The target is a DUF2384 domain-containing protein from Rhodoblastus acidophilus.

Target sequence: MNKLIAAIHAAAASFNTAMEDKAIAHAFDQVANLVGLAEHERSLLFGETRDPSRAILALETITAALEFLRTPEATVAWLREQIADAPFHWRSPLALFASDGKMGVEMALFYLRTRLSEASPFHSQHRN

Starting nanobody sequence: QVQLQESGGGLVQAGGSLRLSCAASEHTENIYILGWFRQAPGKEREFVAAISWDGDSTYYADSVKGRFTISRDNAKRTQYLQMSSLKPEDTAVYYCAAMRITPRYRPGGPEVYWGQGTQVTVSS

All structures and outcomes here are computed, so each verdict rests on prediction and none on an assay.

Step 1 gives the starting nanobody, the first baseline, serine in place of Gly35, histidine in place of Arg104 and proline in place of Gly109 (numbered sequentially along each chain). The predicted verdict is strongly detrimental. In the baseline, Arg104 hydrogen-bonds to the backbone of target Phe15, Gly35 grazes target Phe110, and Gly109 grazes target Glu60 and Arg113. The variant cannot be placed reliably, so crowding or a distorted CDR3 loop is only a possible cause.

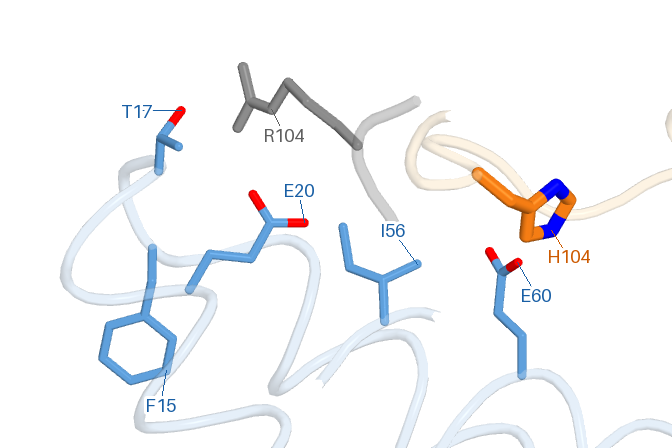
Histidine (orange) in place of Arg104 (gray), overlaid on the baseline pose, with target Phe15, Thr17 and Glu20 in blue. Each close-up shows one of several predicted models, with close polar atoms joined by dashes; the discussion ignores those that don't recur across predictions.

Step 2 puts lysine in place of Tyr59 and leucine in place of Pro110. Scoring suggests much poorer binding. Tyr59, in CDR2, lies against target Pro87, Leu96 and Met107 and hydrogen-bonds to Arg91 and the Pro87 backbone, while binder Pro110 meets target Glu60, Leu109 and Arg113. No dependable complex emerges, but a flexible, charged lysine is plausibly a poor substitute for the ring.

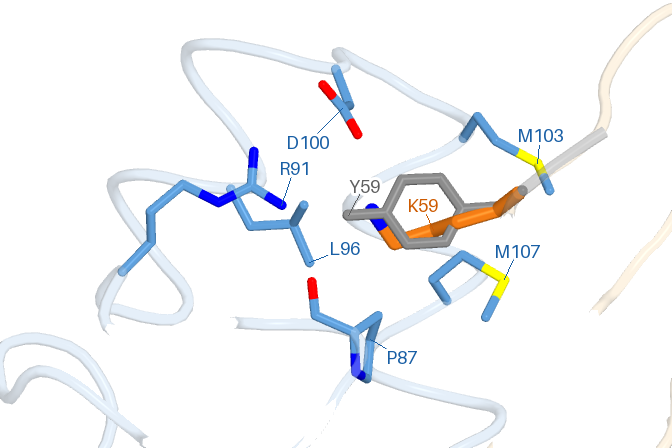
Lysine in place of Tyr59, overlaid on the baseline pose near target Pro87, Arg91 and Met107.

Step 3 puts aspartate in place of Gly108 and threonine in place of Val112. On this prediction, binding would be weaker. Asp108 keeps the backbone hydrogen bond to target Arg113, but Thr112 only brushes target Arg113 and Thr114, against which valine packs. Exchanging a methyl for a hydroxyl may cost useful nonpolar contact, although the aspartate could also contribute.

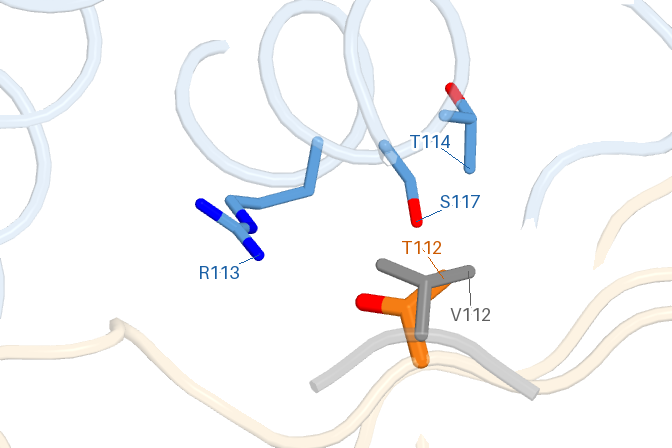
Threonine in place of Val112, with target Arg113, Thr114 and Ser117.

Step 4 puts tryptophan in place of Ala97 and isoleucine in place of Met99. The computed verdict is a large loss. Both original residues rest on target Phe110, and Met99 also reaches target Leu109 and Arg113. The variant has no trustworthy pose; an indole may simply be too large for the space alanine occupies.

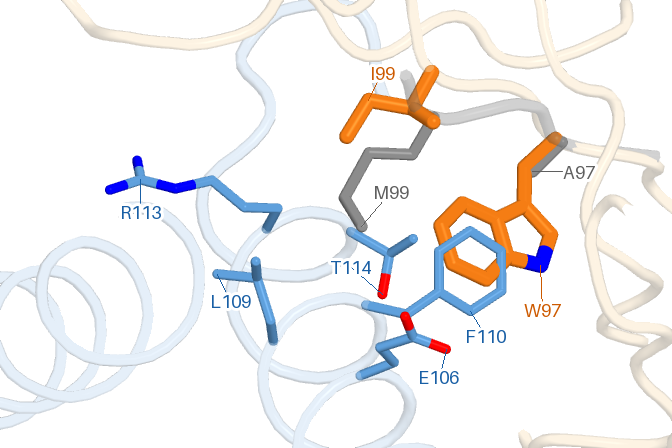
Tryptophan in place of Ala97 and isoleucine in place of Met99, overlaid on the baseline pose near target Leu109, Phe110 and Arg113.

Step 5 puts arginine in place of Ser57, leucine in place of Tyr59 and threonine in place of Gly109. Scoring predicts far poorer binding. Arg57 gains a salt bridge to target Asp100, but Leu59, while still touching target Pro87 and Met107, loses both of tyrosine's hydrogen bonds. The binder shifts, and target Arg113 trades its contacts with binder Gly108 and Pro110 for a salt bridge to binder Glu111. The new charge pairs apparently do not repay these losses.

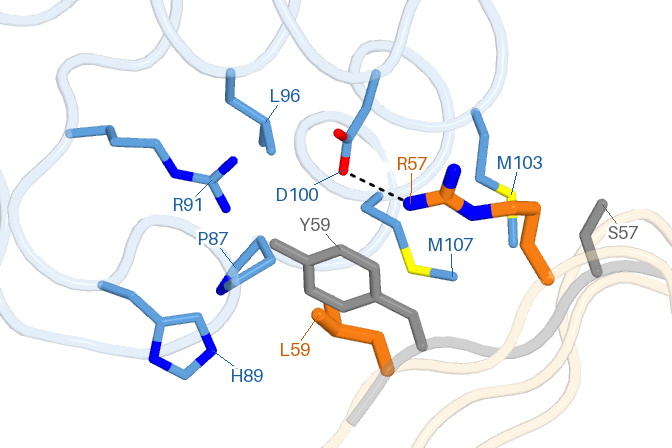
Arginine in place of Ser57 and leucine in place of Tyr59, with target Pro87, Asp100 and Met107.

Step 6 puts leucine in place of Tyr32 and alanine in place of Pro110. On this prediction, binding would be stronger, and both edits enter the baseline. Leu32, in CDR1, packs against target Glu106, whereas tyrosine has no stable contact. Ala110 stays against target Leu109 and gains a backbone hydrogen bond to Arg113, perhaps because removing the proline ring lets CDR3 settle differently. Binder Tyr59 also switches its hydrogen bonding to target Asp100. Neither edit can be credited alone.

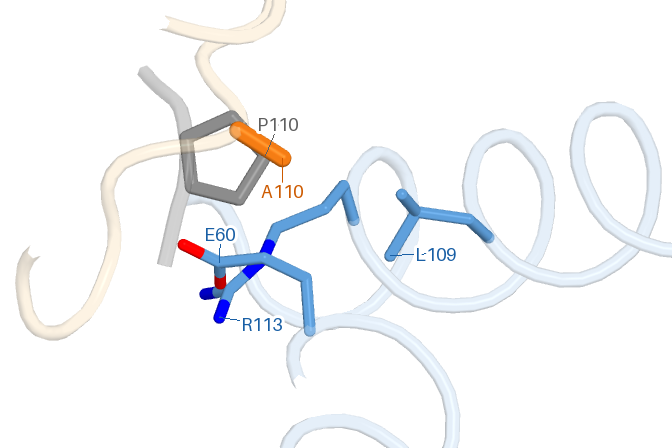
Alanine in place of Pro110, with target Glu60, Leu109 and Arg113.

Step 7 puts arginine in place of Tyr59 and tyrosine in place of Gly108. The predicted verdict is detrimental. Arg59 forms a salt bridge with target Asp100 but gives up Pro87, and Tyr108 makes only glancing contacts. The pose moves, and binder Tyr105 loses its hold on target His9, suggesting that the cost extends beyond the edited sites.

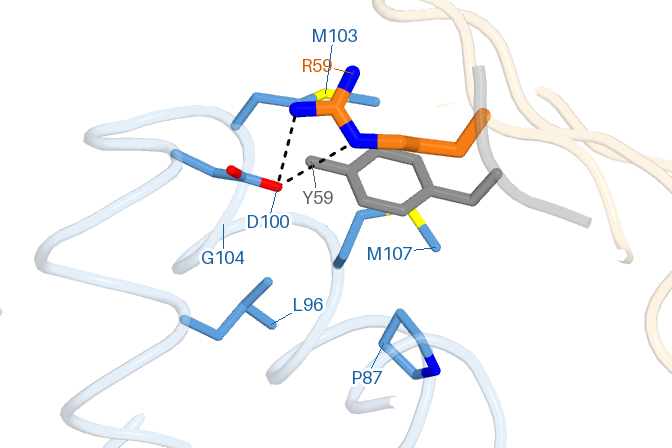
Arginine in place of Tyr59, with target Pro87, Asp100 and Met103.

Step 8 puts valine in place of Ser52, leucine in place of Met99 and serine in place of Gly109. Scoring predicts essentially unchanged binding, and the edits are not kept. Val52 touches target Met103 as serine does, and Leu99 preserves the hydrophobic contact with target Leu109 and Phe110. Ser109 loses a backbone hydrogen bond to target Glu60, while binder Ala110 moves its packing from target Leu109 to Glu60. Small gains and losses may cancel.

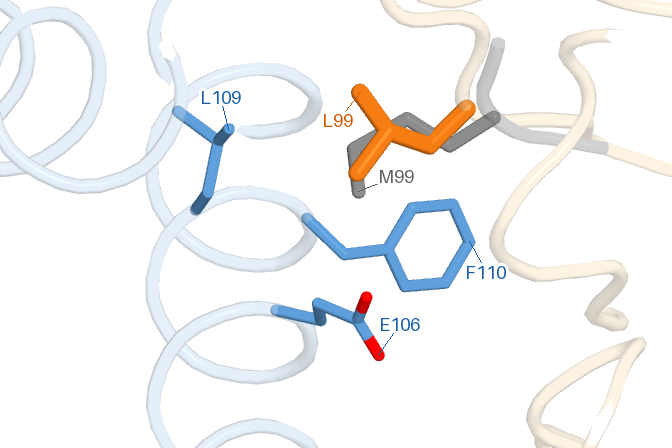
Leucine in place of Met99, with target Glu106, Leu109 and Phe110.

Step 9 puts arginine in place of each of Ser57, Tyr59 and Ala110. On this prediction, binding would be far weaker. The original residues cover a largely nonpolar set of target side chains: Pro87, Met103, Met107 and Leu109. The variant's placement is uncertain, but three long, positive side chains probably suit that surface badly.

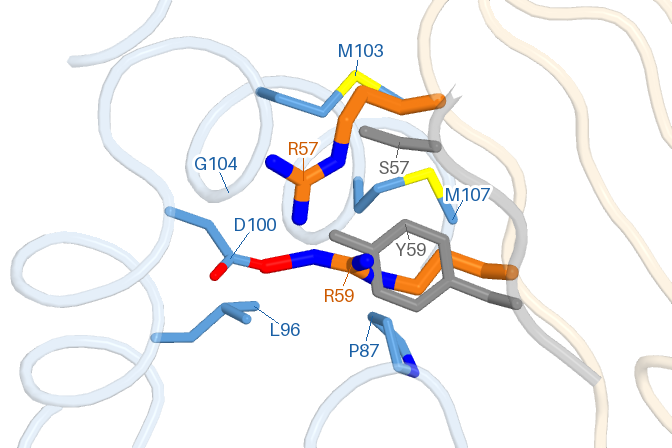
Arginine in place of both Ser57 and Tyr59, with target Asp100, Met103 and Met107.

Step 10 puts serine in place of Tyr59 and threonine in place of Arg106. The computed verdict is detrimental. Binder position 106 only skims target Glu60 with either residue. Ser59 loses the hydrogen bond to target Asp100 and most of the packing against Pro87, Met103 and Met107. This is the likelier cause, since serine has a hydroxyl but lacks the ring's reach and surface.

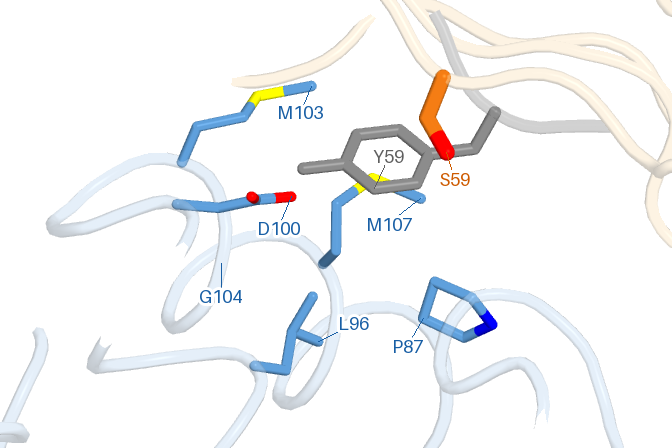
Serine in place of Tyr59, with target Pro87, Asp100 and Met107.

Step 11 puts threonine in place of Gly35, phenylalanine in place of Tyr105 and serine in place of Gly108. Scoring predicts much poorer binding. Tyr105 hydrogen-bonds to target His9 and nestles among Ala12, Ile24, Ile56, Leu59 and Glu60, whereas Phe105 merely grazes target Glu20, so the hydroxyl may help seat the ring. Thr35 gains contact with target Phe110 as binder Ile33 loses it, hinting at crowding there too. Ser108 makes only light contacts.

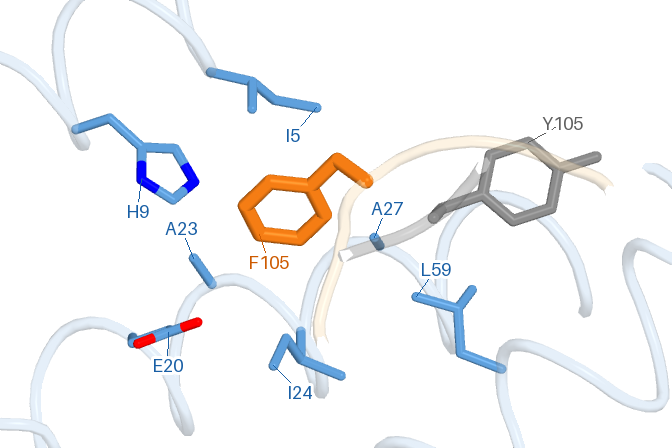
Phenylalanine in place of Tyr105, with the baseline overlaid on the variant's pose near target His9, Glu20 and Ile24.

Step 12 puts glycine in place of Asn30 and valine in place of both Ile33 and Ser52. On this prediction, binding would be stronger, and all three edits join the baseline. Val33 retains target Glu106, Met107 and Phe110, while Val52 reaches target Met107 as well as Met103. Binder Arg45 gains a salt bridge to target Glu118, and binder position 30 has no lasting contact either way. Since Val52 also appears in the neutral step 8, any benefit from it may depend on its neighbors, such as the smaller Val33.

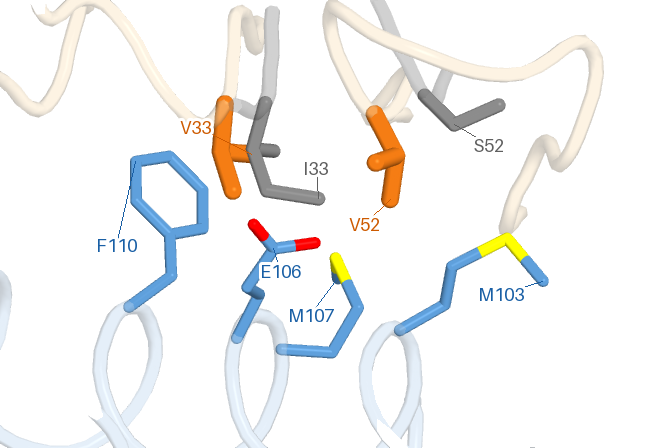
Valine in place of both Ile33 and Ser52, with target Met103, Glu106, Met107 and Phe110.

Step 13 puts tryptophan in place of Val33 and isoleucine in place of both Ala50 and Met99. The predicted verdict is strongly detrimental. All three baseline residues touch target Phe110, and the first two also touch target Met107. No reliable pose is found, which is consistent with overfilling an already snug site.

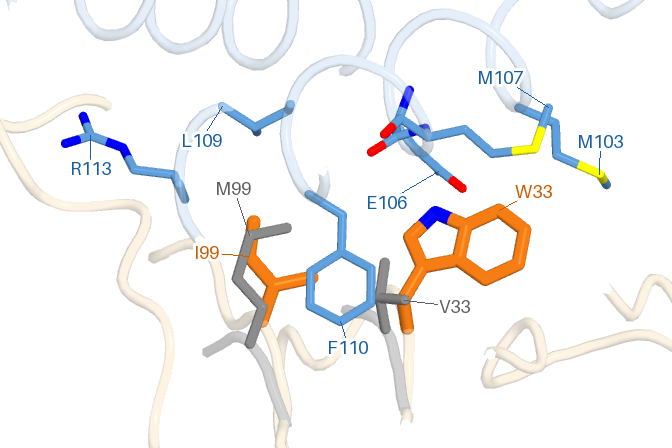
Tryptophan in place of Val33 and isoleucine in place of Met99, with target Met107, Leu109 and Phe110.

Step 14 puts arginine in place of Gly35, serine in place of Tyr59 and glutamate in place of Pro107. Scoring predicts far poorer binding. Gly35 lies beside target Phe110, and Pro107 rests on target Ile8, His9 and Ala12. With no credible pose, the cause can only be inferred: charges enter mostly nonpolar sites, and the ring that links target Pro87, Asp100 and Met107 is removed.

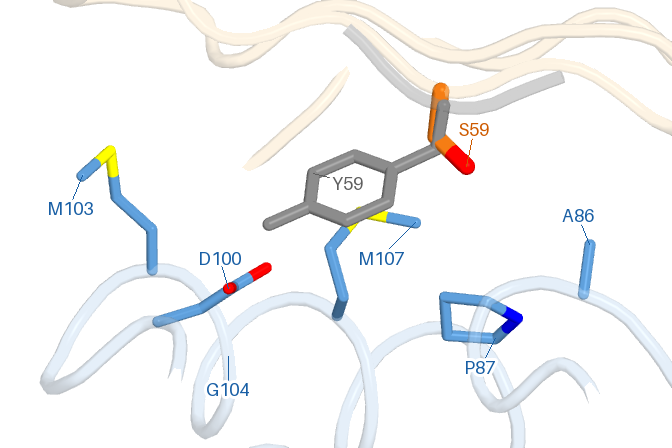
Serine in place of Tyr59, overlaid on the baseline pose near target Pro87, Asp100 and Met107.

Step 15 puts isoleucine in place of Val33, aspartate in place of Gly108 and glutamine in place of Ala110. On this prediction, binding would be weaker. Ile33 keeps valine's partners, but binder residues 108 to 110 lose their backbone hydrogen bonds to target Glu60, and Gln110 holds neither target Leu109 nor Arg113. Target Glu60 may repel the aspartate, and glutamine may be too long for this stretch of loop.

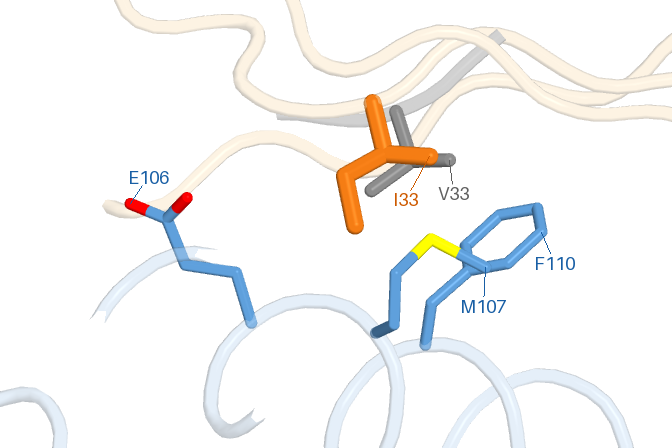
Isoleucine in place of Val33, with target Glu106, Met107 and Phe110.

Step 16 puts threonine in place of Val33, valine in place of Ala50 and isoleucine in place of Met99. The computed verdict is a large loss. Thr33 gains a hydrogen bond to target Glu106 but leaves Met107, and binder Ala110 loses its backbone bond to target Arg113. Val50 and Ile99 keep the same partners, so the contacts do not fully explain the size of the drop.

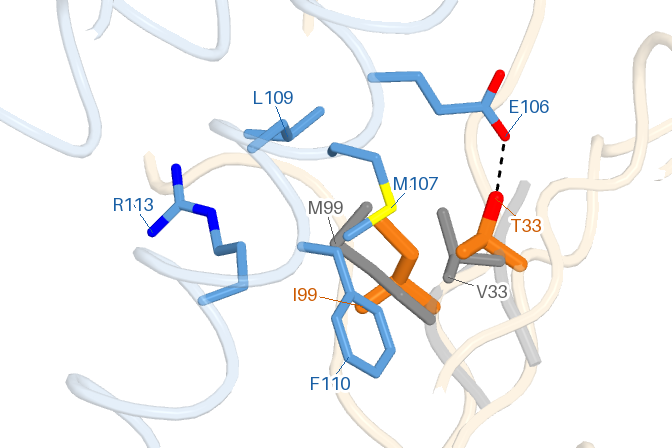
Threonine in place of Val33 and isoleucine in place of Met99, with target Glu106, Met107 and Phe110.

The best design is the baseline from step 12, which has a confidently modelled interface and is predicted to bind far better than the start. It carries glycine in place of Asn30, leucine in place of Tyr32, valine in place of both Ile33 and Ser52, and alanine in place of Pro110.

Final sequence: QVQLQESGGGLVQAGGSLRLSCAASEHTEGILVLGWFRQAPGKEREFVAAIVWDGDSTYYADSVKGRFTISRDNAKRTQYLQMSSLKPEDTAVYYCAAMRITPRYRPGGAEVYWGQGTQVTVSS

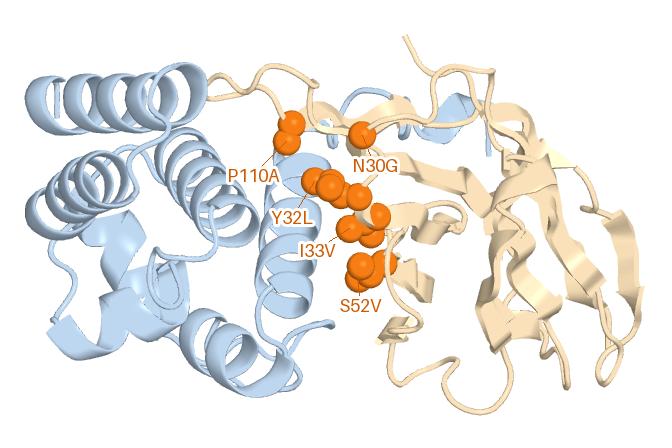
The final complex, with the target in pale blue, the binder in pale orange and the side chains that differ from the start as orange spheres.

Against this target, the predictions favor modestly sized nonpolar side chains over the helix bearing Met103, Met107, Leu109 and Phe110. Binder Val33, Ala50, Val52 and Met99 supply them, with leucine apparently tolerated at 99, and binder Val112 extends the packing to target Arg113 and Thr114. They also favor two binder tyrosines that combine ring packing with hydrogen bonding: Tyr59 by target Pro87, Asp100 and Met107, and Tyr105 by target Ala12, Ile56, Leu59 and Glu60. Small residues at binder positions 108 to 110 appear to let the CDR3 backbone bond to target Glu60 and Arg113.

The predictions disfavor added bulk around target Phe110, replacing either tyrosine (even when position 59 gains a salt bridge), and large or charged residues at binder positions 108 and 110. Every variant with a side chain at binder position 35 or isoleucine at 99 also fares much worse. Because no edit is tested alone, these preferences are inferences from combinations.